# Mutating a minibinder against RecO

The target was the repair protein RecO from Candidatus Yanofskybacteria.

Target sequence: MARTKAIIVKKQHTNENDQILTCYTEEFGKITAIAKSVLKRTSLQSMHLDIFNLVDFELIDSKNMPIIASTHTESAFPNLKKSMPAIEAAGYFAREIDQTMFENERDDKMWSFLVKVFTGLDQNASDRTRLNDFFSQNREELIRVSGY

Starting binder: MLTKDEYYKLMGELFVQYIENDGFSFFDDDLTDEEKIKEAKEFIRDITESNSLEELEEIVEIFKEQLKNQ

Modelled complex:
């Protein structure tokens, strides 16, 4: 069983009410993990697995993808989730992680950057000018941190 | 008081108005308004599933206020 902090960037529901989560994790980089519906406990309630949350996972190895055994929310970023422009900005970074990053490649610079981004989107969510400036600067910085 | 499904639909409609009426776009990207709306609906679904009806009522009022300042 492994532990890691993670940011949840995508959720997909299956026909069995399981959730497949795309996450960027501190210990393992980008991963895909499954929250099994048969393992529903307080730690796996939807409020802990909400999109964009910074969480602490306990993971069980499996042949396909890691199974989420428990979750604890470290930051829910509530101001981000109450701001349509901040949600749009978070969606941009989530899409970049989902569509462009290799899985299972630990990168401490990328981790620190992504924590800064989601924290800053939350902190600047209600100030349109600061949000715009923060987004523009960090969109450019994503290119540098990713090495492209 | 609205149900969670009704809050999901209402918040989605507000986000549609935001995207279609935003004369200032942060994200000079290759996504169309339709593609942005599709992605936004997934985030809004998560938010509605994760919040109480009382919290969703507050969020809807905040979204309405944000549209007034657009």

All structures and binding effects here, however plausible, were computed rather than measured.

## Step 1: L14E and Y18F

What L14E with Y18F did, basically, was reduce predicted binding. Binder L14 had grazed target M84, while Y18 lay against target M84 and P85 and hydrogen-bonded to E88. The variant had no reliable pose, so either the added charge or the missing hydroxyl could have been responsible.

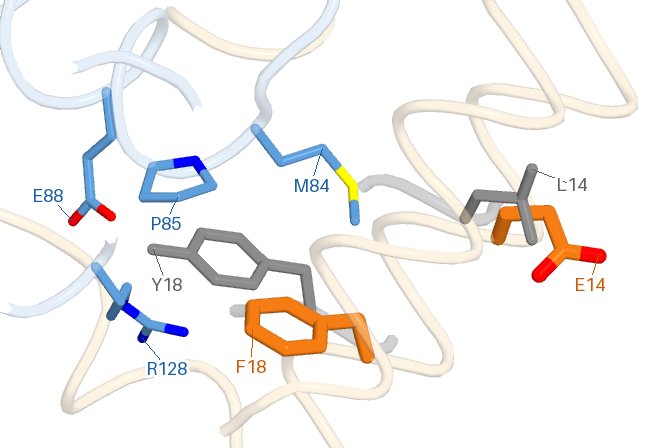
L14E and Y18F are overlaid on the earlier pose near target M84, P85 and E88, with old side chains gray, new ones orange and target residues blue. Each close-up shows one of several predicted models, with close polar atoms joined by dashes; some don't hold up in repeat predictions, and the text doesn't count them.

## Step 2: F24Y and R45E

From what the model said, F24Y with R45E likely diminished binding. Neither binder residue had touched the target consistently, and the variant could not be placed with confidence, leaving the loss unexplained.

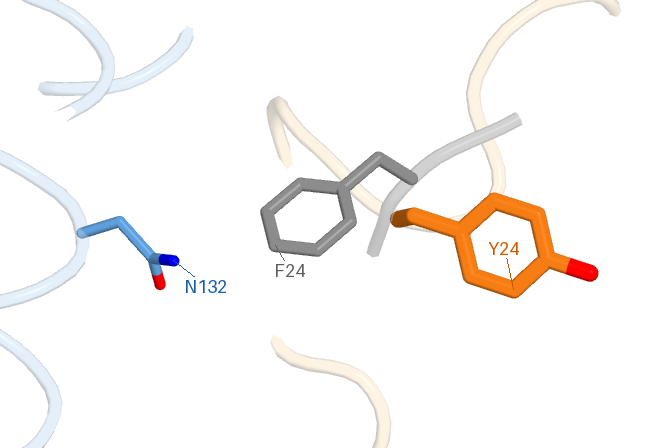
F24Y is overlaid on the earlier pose near target N132.

## Step 3: F43Y

Upon F43Y, the complex was predicted to form far more readily, and this variant became the template. Either ring, on the binder's second helix, rested against target I51, F52, I87 and G91, so these contacts did not explain the gain. Elsewhere, binder G23 and F24 made backbone hydrogen bonds to target R128 and E88, while binder Y18, D22 and Q66 lost polar contacts.

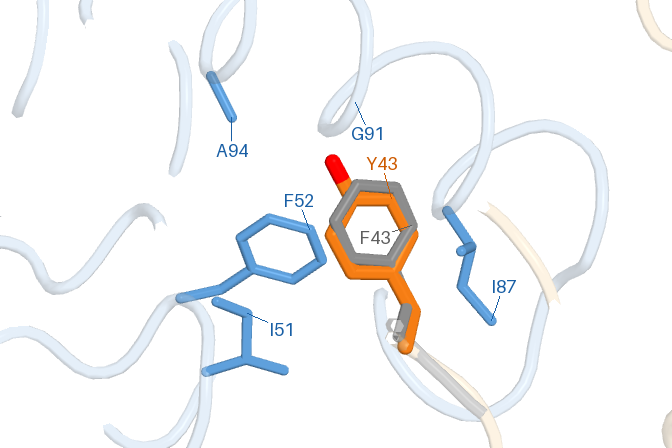
F43Y is shown among target I51, F52, I87 and G91.

## Step 4: K36Q

The K36Q variant's predicted affinity sank far below the template's. Binder K36, on the second helix, had formed a salt bridge with target E88. The variant had no dependable pose, suggesting that neutral glutamine could not replace the positive charge in that template.

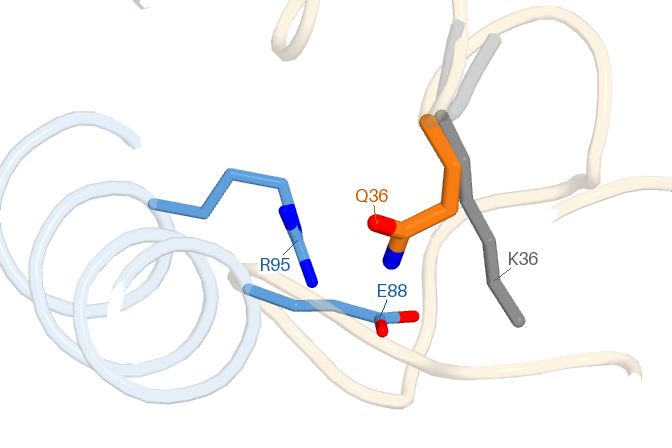
K36Q is overlaid on the earlier pose near target E88 and R95.

## Step 5: D22S and D28N

What D22S with D28N did was boost predicted binding, and both were carried forward. Neither binder aspartate had a steady partner in the template, whereas S22 brushed target E88 and N28 brushed R139. Binder F15 and I19 also settled against E88. Less negative charge near that glutamate may have helped, though neither mutation was tested alone.

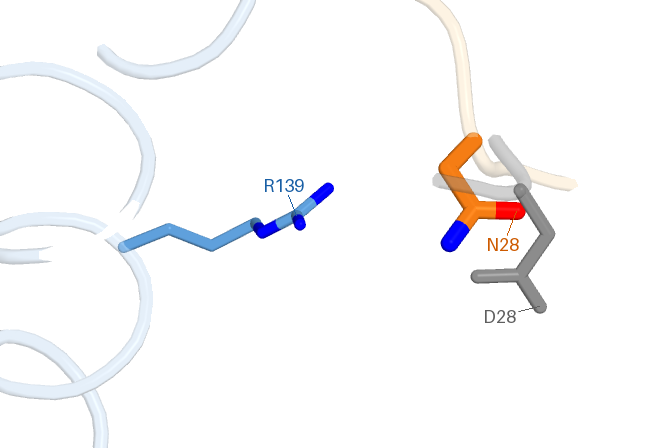
D28N is shown near target R139, with the old binder overlaid on the new pose.

## Step 6: Y18M and S50R

According to the model, Y18M with S50R likely weakened binding greatly. Binder Y18 had contacted target M84 and P85 and hydrogen-bonded to R128, while binder S50 sat against target D50. Arginine might seem a natural partner for aspartate, but no credible pose emerged. Its bulk or the loss of the tyrosine could have been the cause.

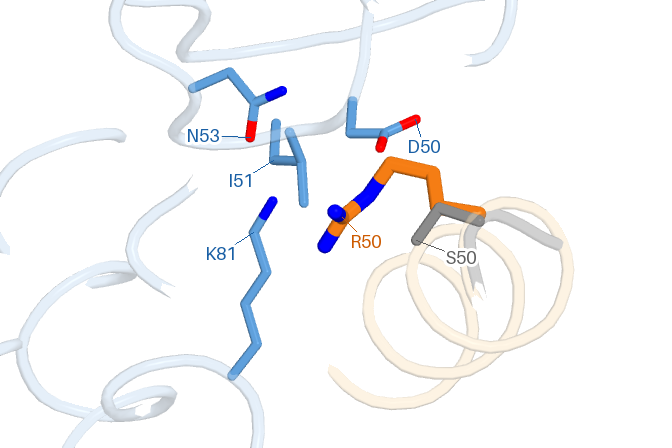
S50R is overlaid on the earlier pose near target D50, I51 and K81.

## Step 7: F26M and L67E

Upon F26M and L67E, the modelled complex formed about as readily, so the template stayed. In the binder's loop, F26 had covered target P85, E88, A89 and F135, whereas methionine lay against E88 and G91. Binder residue 67 only skimmed target M84 either way. New hydrogen bonds from binder S22 and D46 may have offset lost packing.

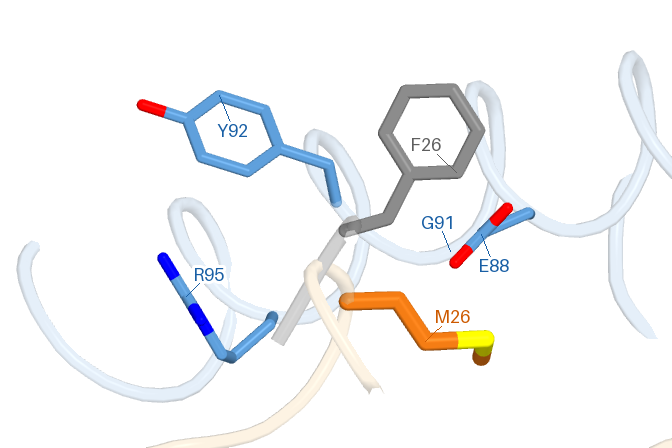
F26M is shown near target E88 and G91, with the old binder overlaid on the new pose.

## Step 8: Y18V and F26N

The Y18V and F26N variant's computed affinity fell far below the template's, with no reliable pose. Both binder rings had touched target P85, with Y18 also reaching M84 and F26 reaching F135. Short valine and polar asparagine probably covered this nonpolar surface poorly.

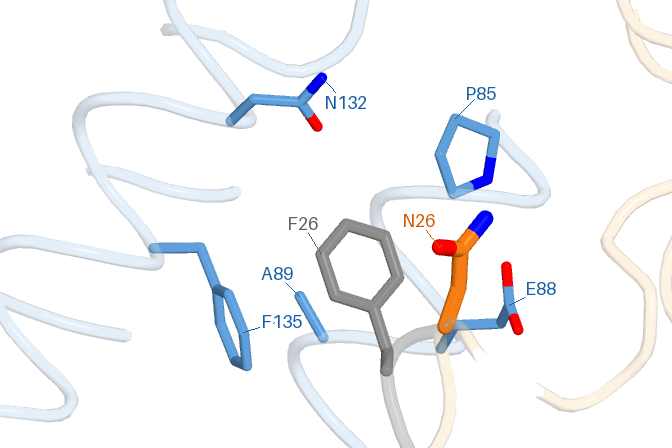
F26N is overlaid on the earlier pose near target P85, A89 and F135.

## Step 9: Y43F

What Y43F did was lower predicted binding. The binder's ring still met target I51, F52, I87 and G91. This reversal supported the value of the hydroxyl seen in step 3, though the contacts again gave no reason for it.

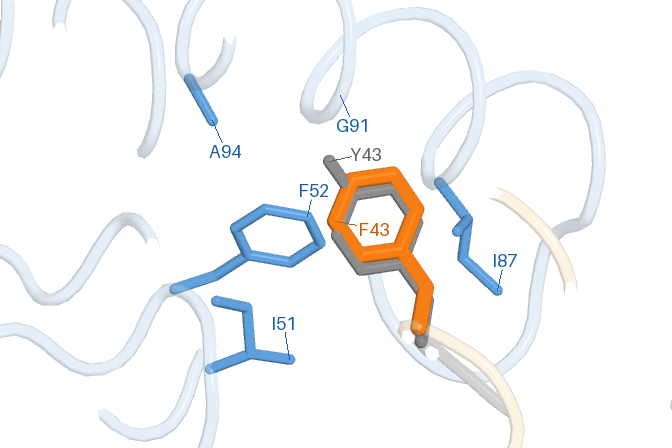
Y43F is shown among target I51, F52, I87 and G91.

## Step 10: F63A

By the model's account, F63A likely diminished binding sharply. F63, on the binder's third helix, had spanned target K82, S83, M84 and I87. Alanine reached only M84, presumably leaving a hydrophobic space unfilled.

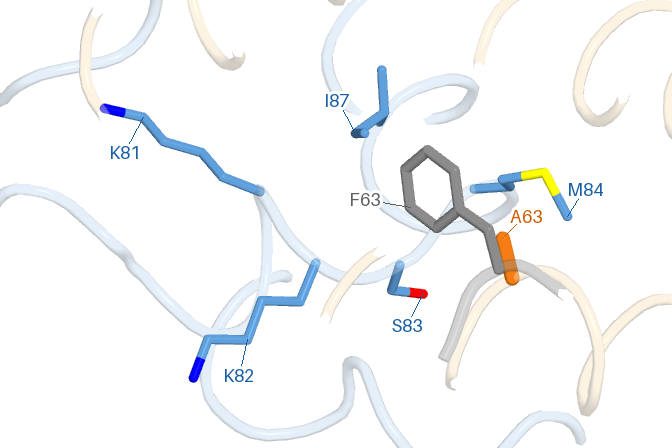
F63A is shown beside target K82, S83, M84 and I87.

## Step 11: F26M and I62P

Upon F26M and I62P, the complex was expected to form far less readily, and its pose was uncertain. Binder F26 had covered the patch around target P85, and I62 had leaned on target K82. Since F26M was tolerated in step 7, the likelier cause was proline, which lacks the backbone NH needed within a helix.

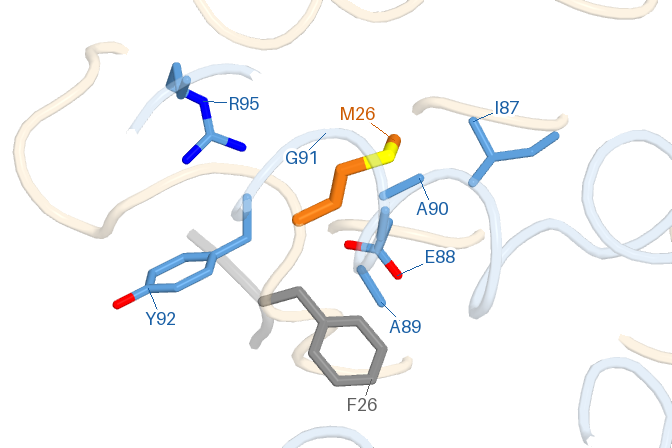
F26M is overlaid on the earlier pose near target E88, G91 and Y92.

## Step 12: I62Y and F63A

The I62Y and F63A variant's modelled affinity dropped far below the template's. Binder Y62 touched target K82, as isoleucine had, but A63 again kept only target M84. A neighboring ring apparently could not stand in for F63.

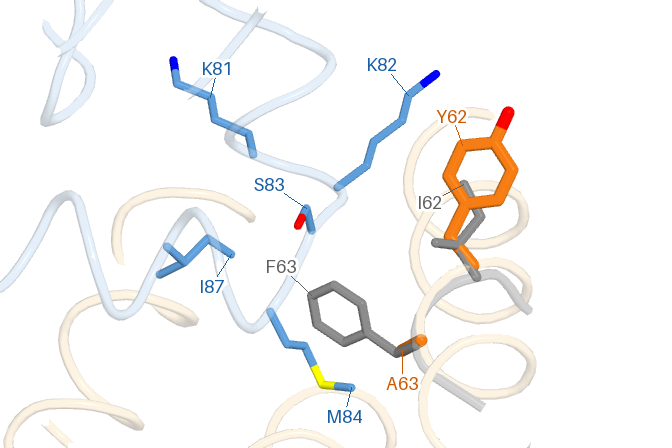
I62Y and F63A are shown beside target K82, M84 and I87.

## Step 13: E39R

What E39R did, basically, was leave predicted binding about where it was, and it was not kept. E39, on the binder's second helix, had formed a salt bridge with target R95. Arginine lay against R95 despite their like charges and hydrogen-bonded to the backbone of target G91, which may have compensated.

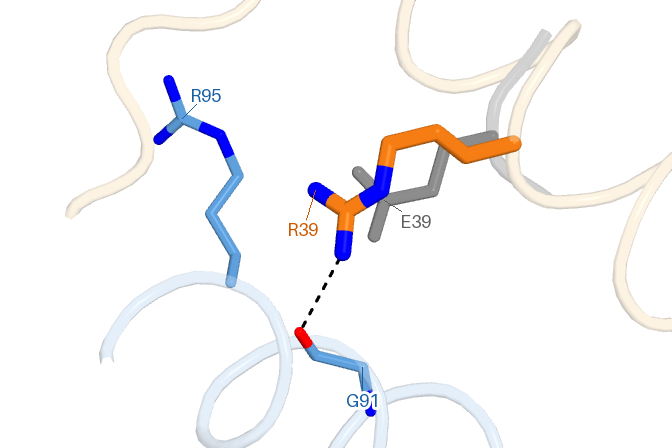
E39R is shown beside target G91 and R95.

## Step 14: F63K

From what the model said, F63K likely cut binding severely. The binder's lysine kept contact with target M84 and hydrogen-bonded to the K81 backbone, but lost K82, S83 and I87, and the pose shifted. Like alanine, it seemed unable to replace the ring's broad nonpolar face.

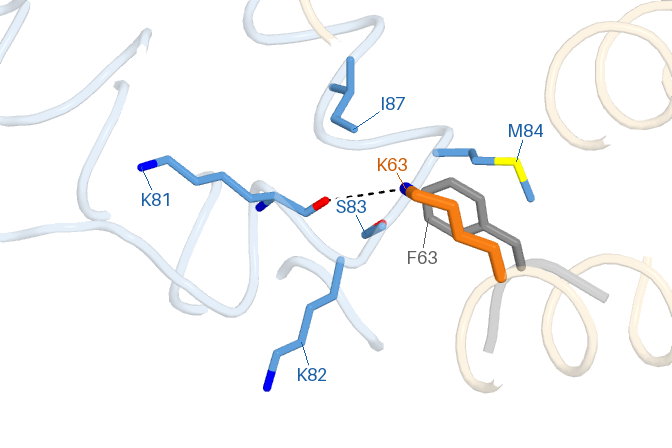
F63K is shown beside target K81, M84 and I87.

## Step 15: F15V and I47V

Upon F15V and I47V, the computed complex formed far less readily. Binder F15 had touched target M84, I87 and E88, but valine retained only M84. Binder I47 had met target K81 and I87, while its replacement hardly reached K81. Shortening both side chains probably left I87 poorly covered, especially as binder F63 also lost contact with it.

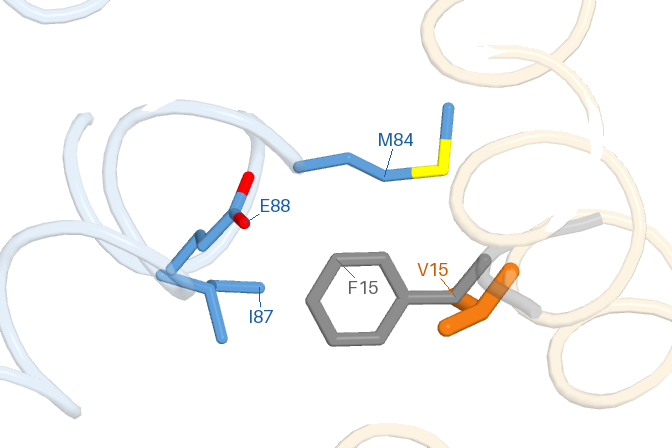
F15V is shown near target M84, I87 and E88.

## Step 16: Y18T and E58D

The Y18T and E58D variant's expected affinity sank far below the template's. Binder T18 kept none of tyrosine's contacts with target M84, P85 and R128. Binder D58 lost glutamate's salt bridge to target K82 and only grazed M1 in a shifted pose. Both replacements may have been too short.

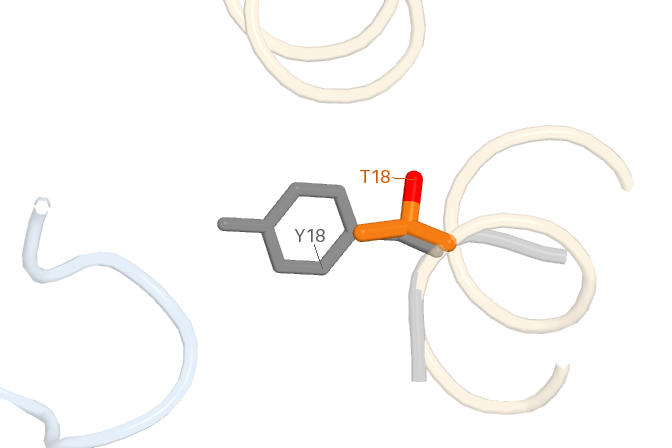
Y18T is shown with the old binder overlaid on the new pose and no target residue close enough to draw.

## Step 17: I19T and E49S

What I19T with E49S did was raise predicted binding, making this the template. Binder T19 stayed against target E88. Binder E49 had lacked a steady partner, whereas serine hydrogen-bonded to target D50 through both side chain and backbone. Binder S22 also bonded to E88, and F24 settled on target E88 and Y92 as F26 left P85, A89 and F135. Small hydroxyl residues plausibly suited these acidic neighbors, though their separate effects were unresolved.

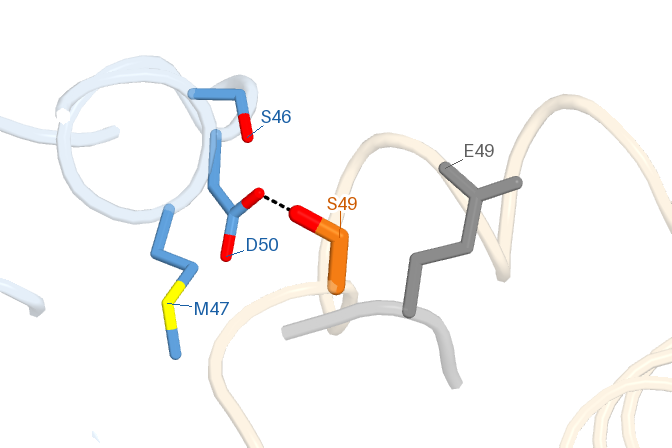
E49S is shown near target S46, M47 and D50.

## Step 18: L14I and Y18E

In the model's view, L14I with Y18E likely diminished binding. Binder I14 met target M84 more fully than leucine had. Binder E18 kept M84 but lost tyrosine's contact with P85 and placed a negative charge near target E88, so repulsion and lost packing probably outweighed any benefit.

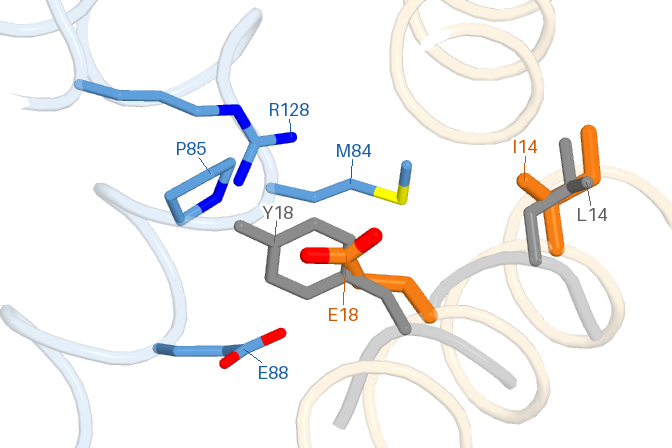
L14I and Y18E are shown near target M84, P85 and E88.

## Step 19: F24Y

Upon F24Y, the complex was predicted to form about as readily, and the template stayed. The binder's loop ring kept target E88, exchanged Y92 for F135 and hydrogen-bonded to R139, apparently an even trade.

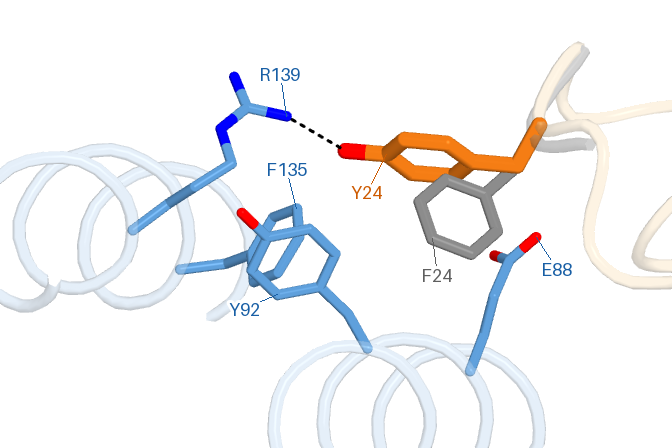
F24Y is shown among target E88, Y92, F135 and R139.

## What the target wants from a binder

The best design came from step 17 and carried I19T, D22S, D28N, F43Y and E49S. It had a confidently modelled interface and was predicted to bind far better than the starting binder.

Final binder: MLTKDEYYKLMGELFVQYTENSGFSFFNDDLTDEEKIKEAKEYIRDITSSNSLEELEEIVEIFKEQLKNQ

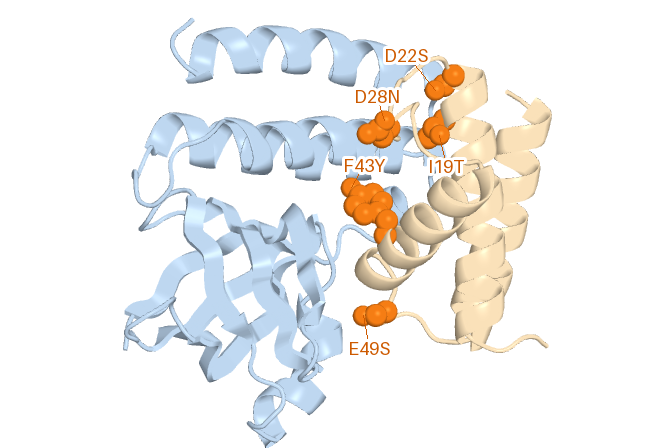
The final complex is shown with the target pale blue, the binder pale orange and side chains that differ from the start as orange spheres.

The predictions favored large hydrophobic side chains around target I51, M84, P85 and I87. The clearest evidence was for tyrosine at binder position 43 and phenylalanine at 63. Binder F15, Y18 and I47 also appeared worth keeping, although they were only mutated alongside other residues.

Around this core, the predictions favored small, neutral polar groups facing the target's acids: binder T19 and S22 by E88, and S49 and S50 by D50. Binder K36 mattered when it paired with target E88. In the final model, binder D46 also hydrogen-bonded to target H13 and I51, and Q66 to the backbone of K82 and M84. Binder positions 24, 26, 39 and 67 tolerated some change.

The predictions argued against shrinking or charging the core residues, placing negative charge near target E88, and putting proline in the binder's third helix.